The target is PTS sugar transporter subunit IIA from Halobacillus.

Target sequence: MNKKRVRVSSPFSGKLVQLTDISKQKFSNKMMGEGIAIEPTEGEMAAPVSGEVTQIFPTKHAVNLLTDTGVELLIQVGIDAENLEGVGFETNIKEKSRVSTGDSLITFDLAKVSRELTGLASPIVIMNRNKVAQFSYTSKTHVIKGETIIMELELTE

Starting binder: RSFLQSLLRLGERQEEMEEAPNEEEFERIAREVEEEFKNGSRDVREFMESVIERAREAFERRMAAQ

Here is the predicted structure of the unmutated complex.
Amino acid sequence: MNKKRVRVSSPFSGKLVQLTDISKQKFSNKMMGEGIAIEPTEGEMAAPVSGEVTQIFPTKHAVNLLTDTGVELLIQVGIDAENLEGVGFETNIKEKSRVSTGDSLITFDLAKVSRELTGLASPIVIMNRNKVAQFSYTSKTHVIKGETIIMELELTE
Amino acid sequence: RSFLQSLLRLGERQEEMEEAPNEEEFERIAREVEEEFKNGSRDVREFMESVIERAREAFERRMAAQ
Repeated sequence: MNKKRVRVSSPFSGKLVQLTDISKQKFSNKMMGEGIAIEPTEGEMAAPVSGEVTQIFPTKHAVNLLTDTGVELLIQVGIDAENLEGVGFETNIKEKSRVSTGDSLITFDLAKVSRELTGLASPIVIMNRNKVAQFSYTSKTHVIKGETIIMELELTE
Repeated sequence: RSFLQSLLRLGERQEEMEEAPNEEEFERIAREVEEEFKNGSRDVREFMESVIERAREAFERRMAAQ
């Protein structure tokens, strides 16, 4: 059995926030999944990994990606951004297309979105946790989209 | 239930469907998922449909390999 690792870069430039810090009002840690959040300082989401775009949500605030190793990642802008119904968001990719780390996925009007959202902390979470044996998180507090490695995943396969 | 919570729940259900022991159990779980999310937002419903489709493909591959 060959162990594999997935290095996940930051999807946003900005400041790291722990998922648990944005989920404490909502009960169980299970409700927020496994991952990290970034408060973006720029209005662009970049691909954190190479892989396939499996979902671009109609509201254009979130994207689901699948790595070649079978890890699924969900990236979303802010909290409750689906309520903006796509206003302020544009997508630069299509479903089923392939992306490389650093490719632009979504651009958004940061000033407008920041004013209208419940929170700007923007999560990146693992959708299929059973694929990952070990999560390692960066200790950095400021990250650069497409460059700073924020998580390393050791896979169970 | 928030948007993120709904998607994470669907991810859990995807794994359950992929690991179903037989087609009867797969279909039972899939029907439960459809009922659970039928009144969700368009984003949630589209993700639900995609999840079921991908889970079915994975389930069928696994059963064929057995």

All structures here, and all gains or losses in binding, are computed rather than measured.

## Position 5

What does changing the binder's glutamine 5 to glutamate do? Gln5, in helix 1, rests against target Met31.

Result: Computed binding holds about level, so the working design stays. Glu5 trades Met31 for target Phe27 and Ser28, hydrogen bonding to the latter's backbone.

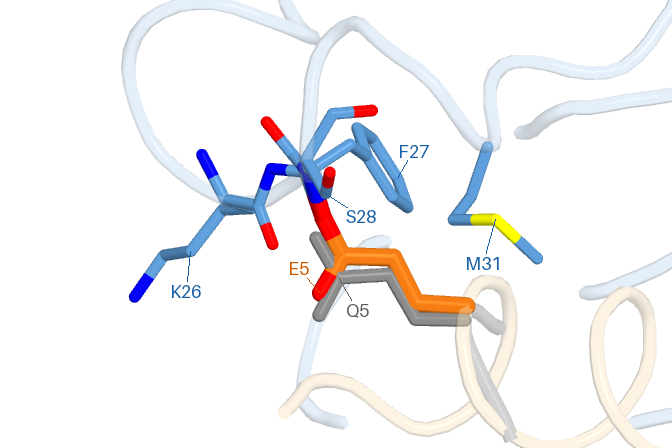
Glutamine 5 to glutamate near target Phe27, Ser28 and Met31, with the old side chain gray, the new orange and the target's residues blue. In every panel, a dashed line is a polar contact in that particular model; the text counts only contacts that most of the models share.

## Position 50

Binder Ser50, in helix 3, hydrogen bonds to target Gln55. What follows from serine 50 to asparagine?

Result: Computed binding goes up, and this becomes the working design. Asn50 lies against Gln55 and hydrogen bonds to the backbone of target Thr54. The longer amide probably reaches a partner that serine cannot.

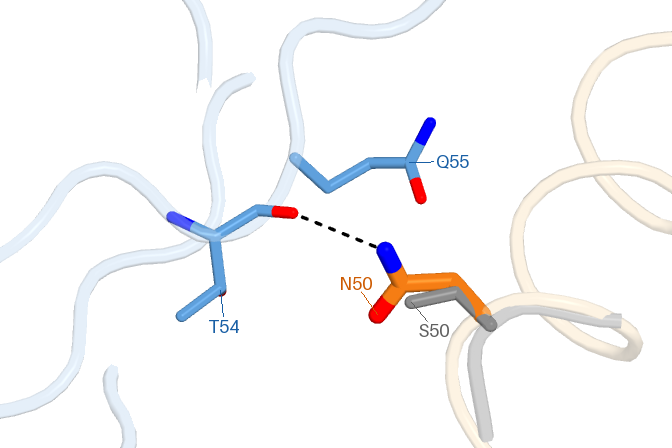
Serine 50 to asparagine, with target Thr54 and Gln55.

## Position 46

Binder Glu46, in helix 3, leans on target Pro58. How does glutamate 46 to arginine fare?

Result: The change is predicted to destabilize the complex and is dropped. Arg46 still touches Pro58, but helix 1 contacts shift and binder Gln14 loses its hydrogen bond to target Glu72. The cost may be indirect.

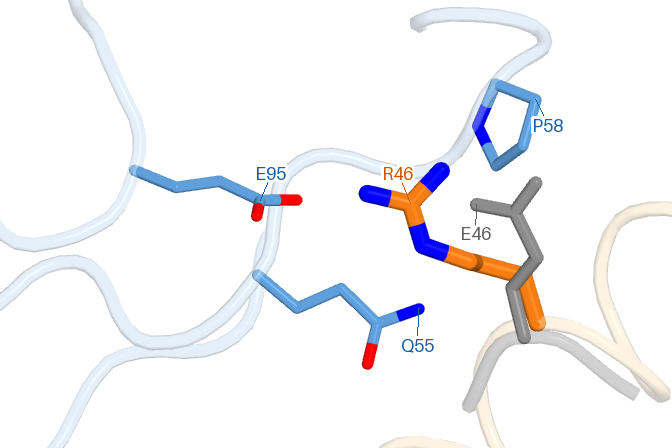
Glutamate 46 to arginine, with target Gln55, Pro58 and Glu95.

## Positions 12, 15 and 54

What if the binder takes glutamate 12 to glycine, glutamate 15 to aspartate and arginine 54 to valine? In helix 1, Glu12 grazes target Met127, while Glu15 touches Asn128 and hydrogen bonds to Asn130. In helix 3, Arg54 rests on target Thr54 and forms a salt bridge with Glu72.

Result: Computed binding goes down sharply, and the variant is discarded. It has no reliable modelled placement, and the loss cannot be assigned to one change.

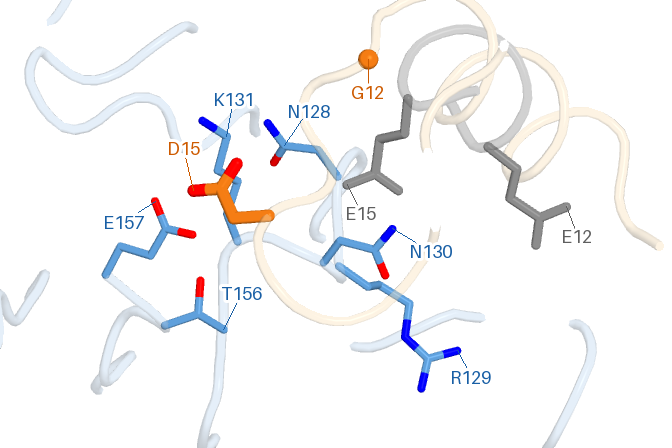
Glutamate 15 to aspartate and glutamate 12 to glycine, laid onto the earlier design's pose near target Asn128 and Asn130.

## Positions 3, 46 and 54

How does the binder respond to phenylalanine 3 to tyrosine, glutamate 46 to arginine and arginine 54 to histidine? Phe3, in helix 1, sits against target Phe57, His61 and Glu82. Glu46 touches target Pro58, and Arg54 pairs with target Glu72.

Result: The trio is predicted to destabilize the complex severely and is dropped. The binder's position becomes uncertain, and tyrosine's own effect remains unknown.

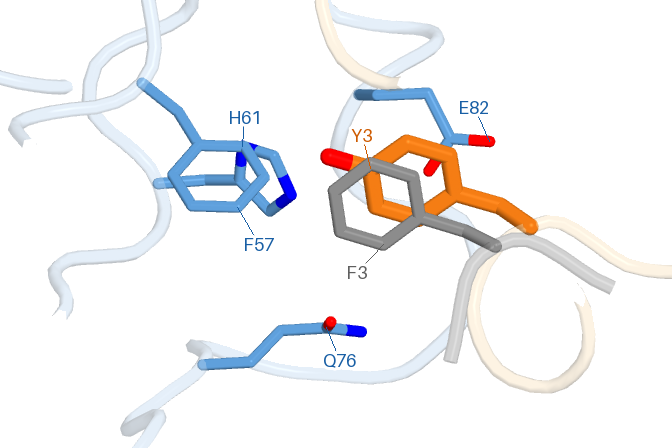
Phenylalanine 3 to tyrosine, with target Phe57, His61 and Glu82.

## Position 43

Binder Asp43, in helix 3, touches target Phe57 and hydrogen bonds to Thr59. What does aspartate 43 to asparagine do?

Result: Computed binding goes down, so aspartate stays. Asn43 keeps both contacts, though binder Leu4 leaves target Pro123. A charged carboxylate may accept the hydrogen bond better than a neutral amide.

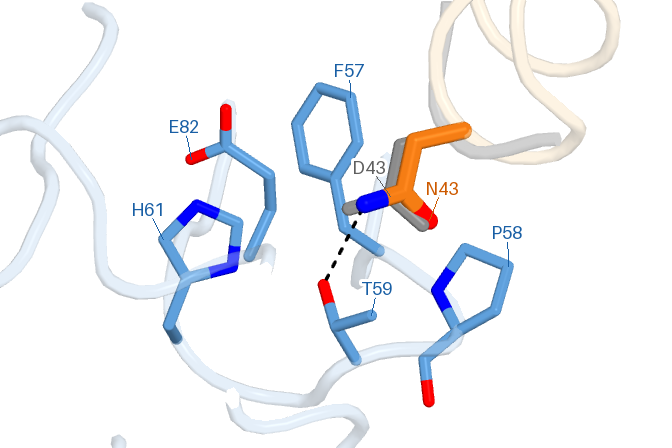
Aspartate 43 to asparagine, with target Phe57 and Thr59.

## Position 15

What comes of the binder's glutamate 15 to leucine? Glu15 touches target Asn128 and hydrogen bonds to Asn130's backbone and side chain.

Result: Leucine is predicted to destabilize the complex and is not kept. It only brushes Asn130, and a hydrocarbon side chain cannot replace the hydrogen bonds, which likely explains the loss.

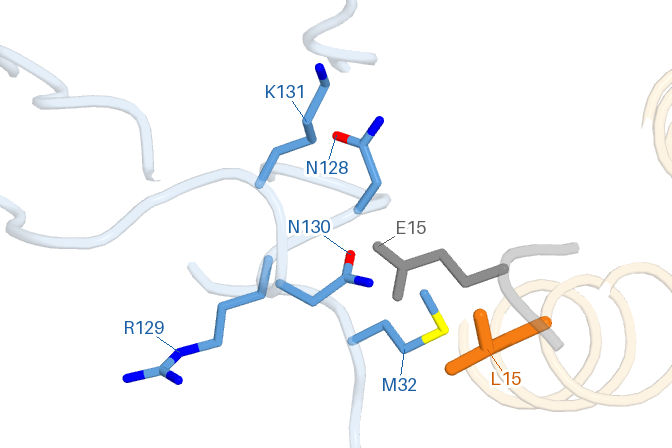
Glutamate 15 to leucine, with target Asn128 and Asn130.

## Position 14

Binder Gln14, in helix 1, hydrogen bonds to target Glu72. What happens with glutamine 14 to leucine?

Result: Computed binding goes down, leaving the working design as it was. Leu14 scarcely reaches Glu72. A nonpolar side chain may be a poor neighbour for that carboxylate.

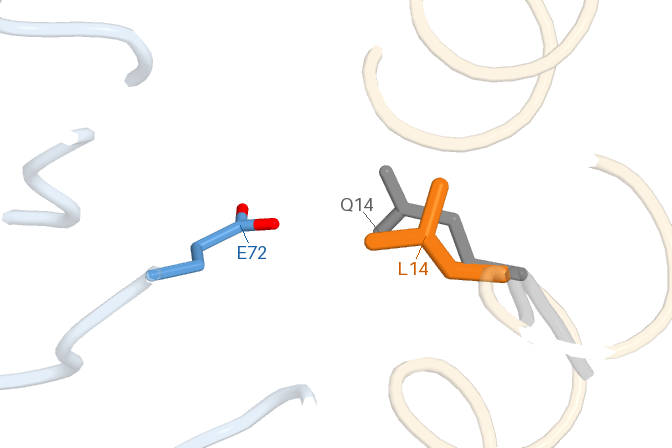
Glutamine 14 to leucine, with target Glu72.

## Position 15 again

What does the binder's glutamate 15 to aspartate do alone? Glu15 lies against target Asn128 and hydrogen bonds to Asn130.

Result: Down goes computed binding, and glutamate stays. Asp15 makes no lasting target contact. It has the same charge but is one carbon shorter, so reach appears to matter.

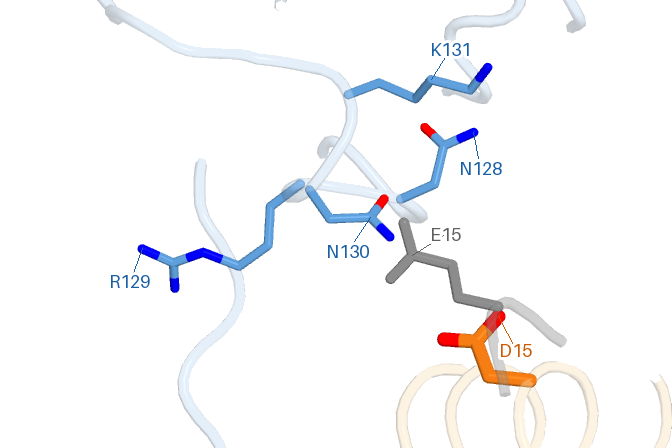
Glutamate 15 to aspartate, with target Asn128 and Asn130.

## Positions 8, 19 and 47

What if the binder combines leucine 8 to methionine, glutamate 19 to alanine and phenylalanine 47 to glutamine? In helix 1, Leu8 contacts target Met32 and Val125, and Glu19 skims Asn130. In helix 3, Phe47 nestles among target Gln55, Phe57, Asn64 and Met127.

Result: Computed binding goes down steeply, and the set is dropped. Met8 keeps only Val125, and Ala19 has no stable partner. Gln47 keeps Phe57 and hydrogen bonds to Asn64 but loses Gln55 and Met127, while binder Asn50 loses its backbone hydrogen bond. Reduced hydrophobic packing is a plausible cause, though no change is isolated.

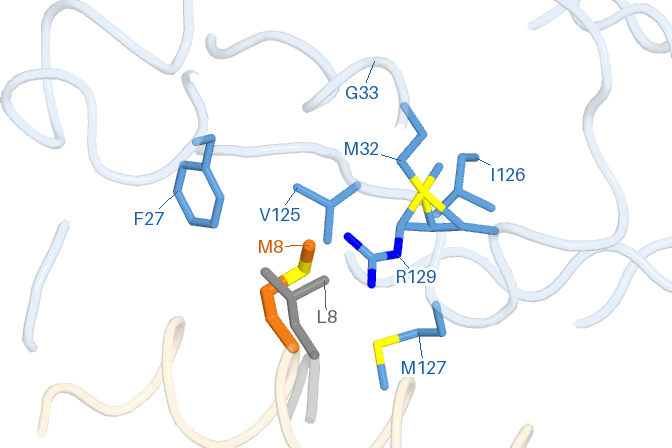
Leucine 8 to methionine, with target Met32, Val125 and Met127.

## Position 5 again

With Asn50 in the binder, Gln5 only grazes target Met31. How does glutamine 5 to glutamate fare now?

Result: It is predicted to destabilize the complex and is set aside. Glu5 brushes target Lys26, while binder Leu4, Leu8 and Glu15 lose contact with target Pro123, Val125 and Asn128, respectively. Since the change was neutral earlier, its effect seems to depend on context.

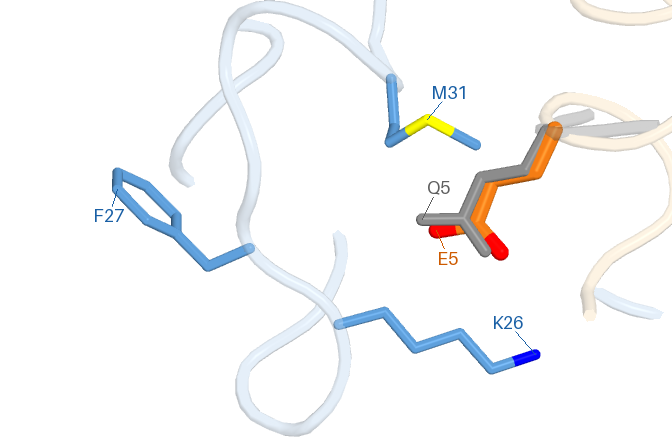
Glutamine 5 to glutamate, with target Lys26 and Met31.

## Position 14 again

What does the binder's glutamine 14 to histidine bring? Gln14 still hydrogen bonds to target Glu72.

Result: Histidine is predicted to stabilize the complex and joins the working design. His14 barely reaches Glu72, so the contacts do not explain the gain. Given leucine's result, polarity may matter more than that particular hydrogen bond.

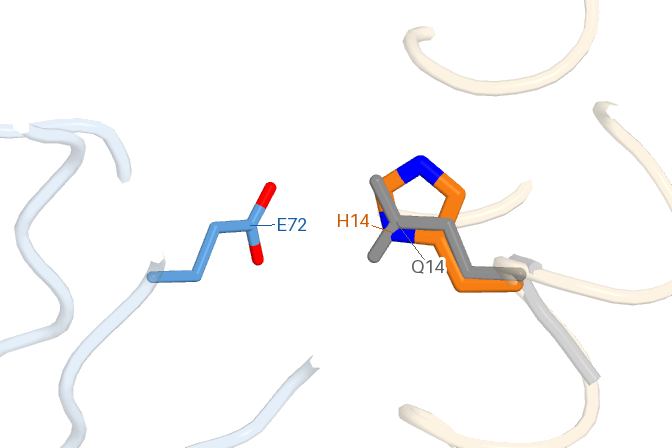
Glutamine 14 to histidine, with target Glu72.

## Position 46 again

Binder Glu46 rests on target Pro58. What follows from glutamate 46 to aspartate?

Result: Computed binding goes down, so glutamate remains. Asp46 keeps Pro58 and hydrogen bonds to target Gln55, but sits near the like charge of target Glu95. Binder Glu15 also loses contacts. Repulsion may contribute, yet arginine also lost ground here, so charge alone is an unlikely explanation.

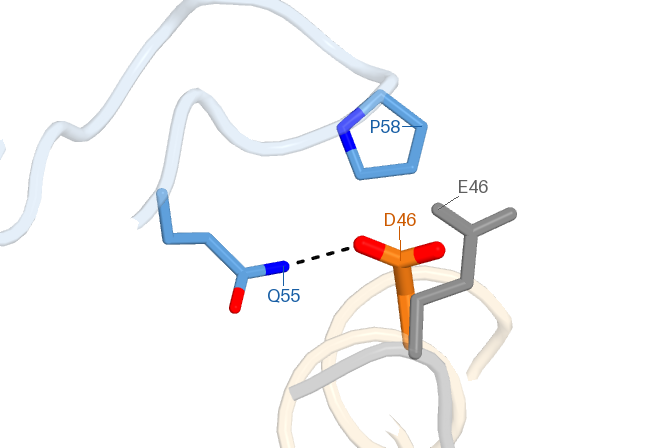
Glutamate 46 to aspartate, with target Gln55 and Pro58.

## Positions 5, 19 and 48

How does the binder fare with glutamine 5 to glutamate, glutamate 19 to alanine and methionine 48 to arginine? Gln5 now touches target Phe27, Glu19 skims target Asn130, and Met48, in helix 3, has no regular target partner.

Result: Computed binding goes up, and all three enter the working design. Glu5 keeps Phe27, while Ala19 and Arg48 make no lasting target contact. The contacts leave the gain unexplained, and no single change can take credit.

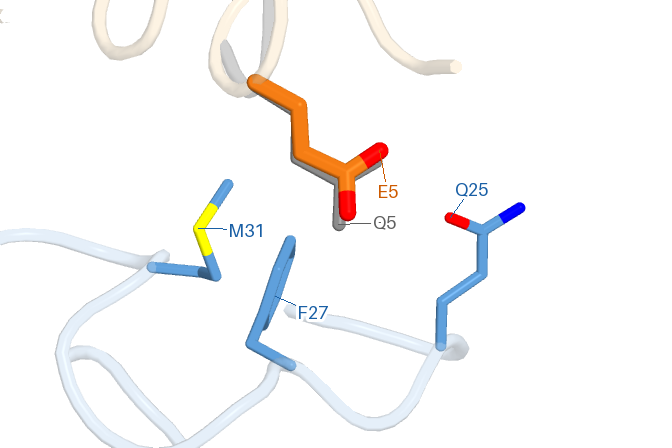
Glutamine 5 to glutamate, with target Gln25, Phe27 and Met31.

## Position 54

Binder Arg54 rests on target Thr54 and forms a salt bridge with Glu72. What does arginine 54 to valine do alone?

Result: Valine is predicted to destabilize the complex greatly and is rejected. It hardly touches Glu72, and binder Leu4 and Leu8 lose packing too. Short and uncharged, it removes what is probably an anchoring salt bridge.

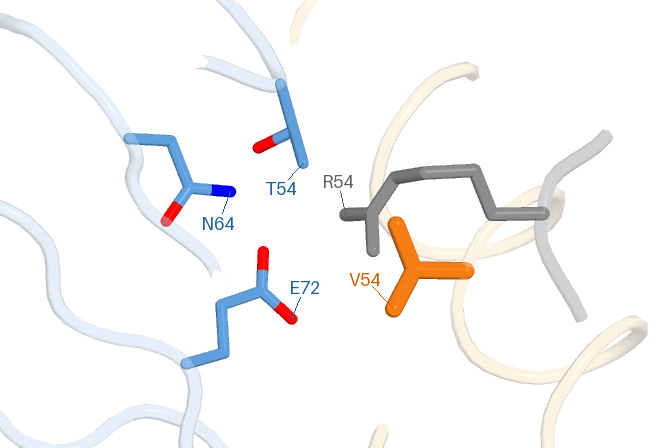
Arginine 54 to valine, with target Thr54 and Glu72.

## Position 42

What about the binder's arginine 42 to tyrosine? Arg42, in helix 3, lies against target Pro58.

Result: Computed binding goes down, and arginine stays. Tyr42 still meets Pro58, and only binder Leu8's contact with target Gly33 disappears, leaving the cause unclear.

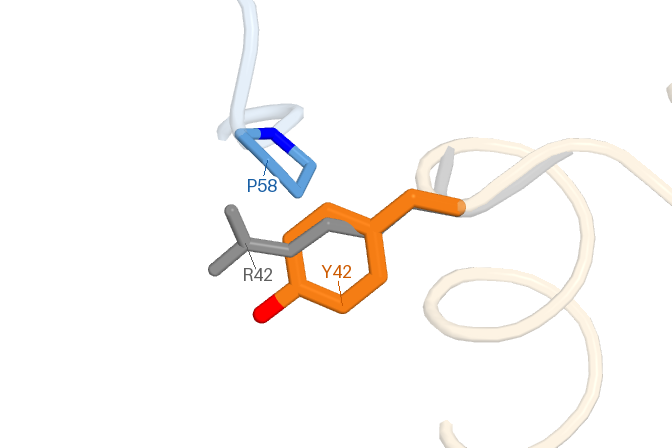
Arginine 42 to tyrosine, with target Pro58.

## Position 7

Binder Leu7, in helix 1, presses on target Phe57 and Leu74. What happens with leucine 7 to alanine?

Result: Computed binding is essentially unchanged, and the working design keeps leucine. Ala7 only grazes target Leu74 and Met127, suggesting that leucine's bulk adds little.

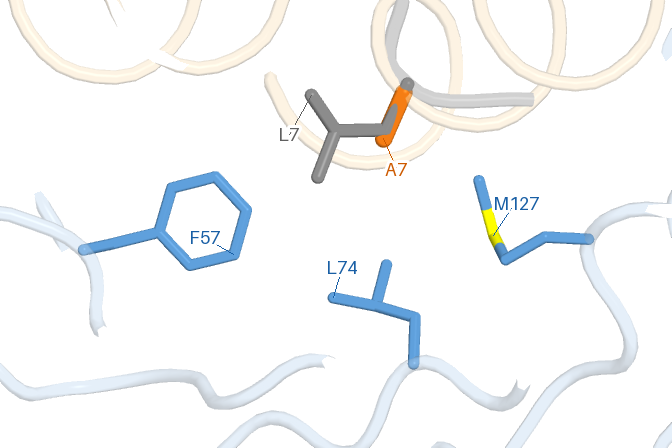
Leucine 7 to alanine, with target Phe57, Leu74 and Met127.

## Position 54 again

What does the binder's arginine 54 to histidine do alone? Arg54 contacts target Thr54 and pairs with Glu72.

Result: Computed binding goes down sharply, so arginine remains. His54 has no steady target partner, and binder Glu15 loses contacts. Shorter and mostly neutral, histidine, like valine, probably cannot sustain the salt bridge.

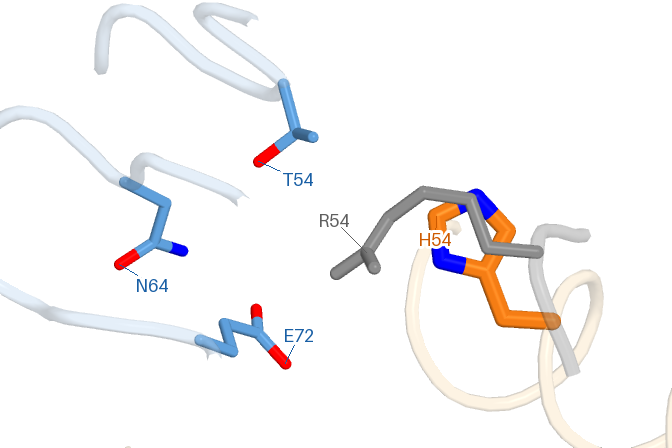
Arginine 54 to histidine, with target Thr54 and Glu72.

## What the target wants

The best design carries serine 50 to asparagine, glutamine 14 to histidine, glutamine 5 to glutamate, glutamate 19 to alanine and methionine 48 to arginine. Its computed binding is far above the starting binder's, with a confidently modelled interface.

Final binder: RSFLESLLRLGERHEEMEAAPNEEEFERIAREVEEEFKNGSRDVREFRENVIERAREAFERRMAAQ

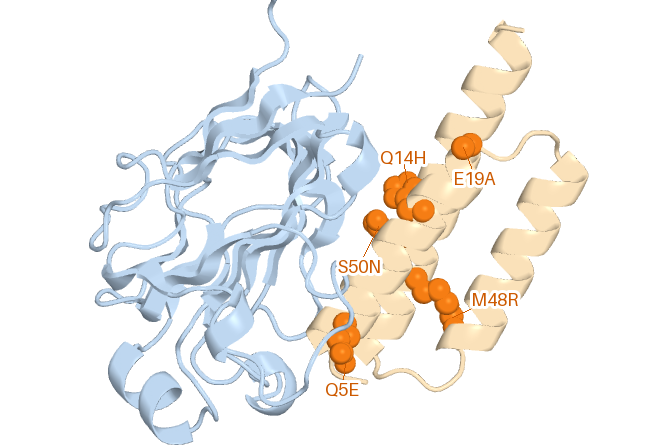
The final complex, with the target pale blue, the binder pale orange and side chains that differ from the start as orange spheres.

The predictions favor a long, positive side chain at binder position 54, facing target Glu72. They also favor binder Glu15 reaching target Asn130, Asp43 at target Thr59, and Asn50 at target Thr54 and Gln55. Histidine does best of the residues tried at binder position 14, and Arg42 and Glu46 are preferred beside target Pro58.

Binder Phe3, Leu8 and Phe47 cover a largely hydrophobic target surface that includes Phe57, Met32, Val125 and Met127. Keeping them bulky and nonpolar seems prudent, though they were changed only in combinations. Binder position 7 tolerates alanine.

The predictions argue against shortening binder side chains 15, 46 or 54, removing the charge at 43, or placing leucine at 14 or 15.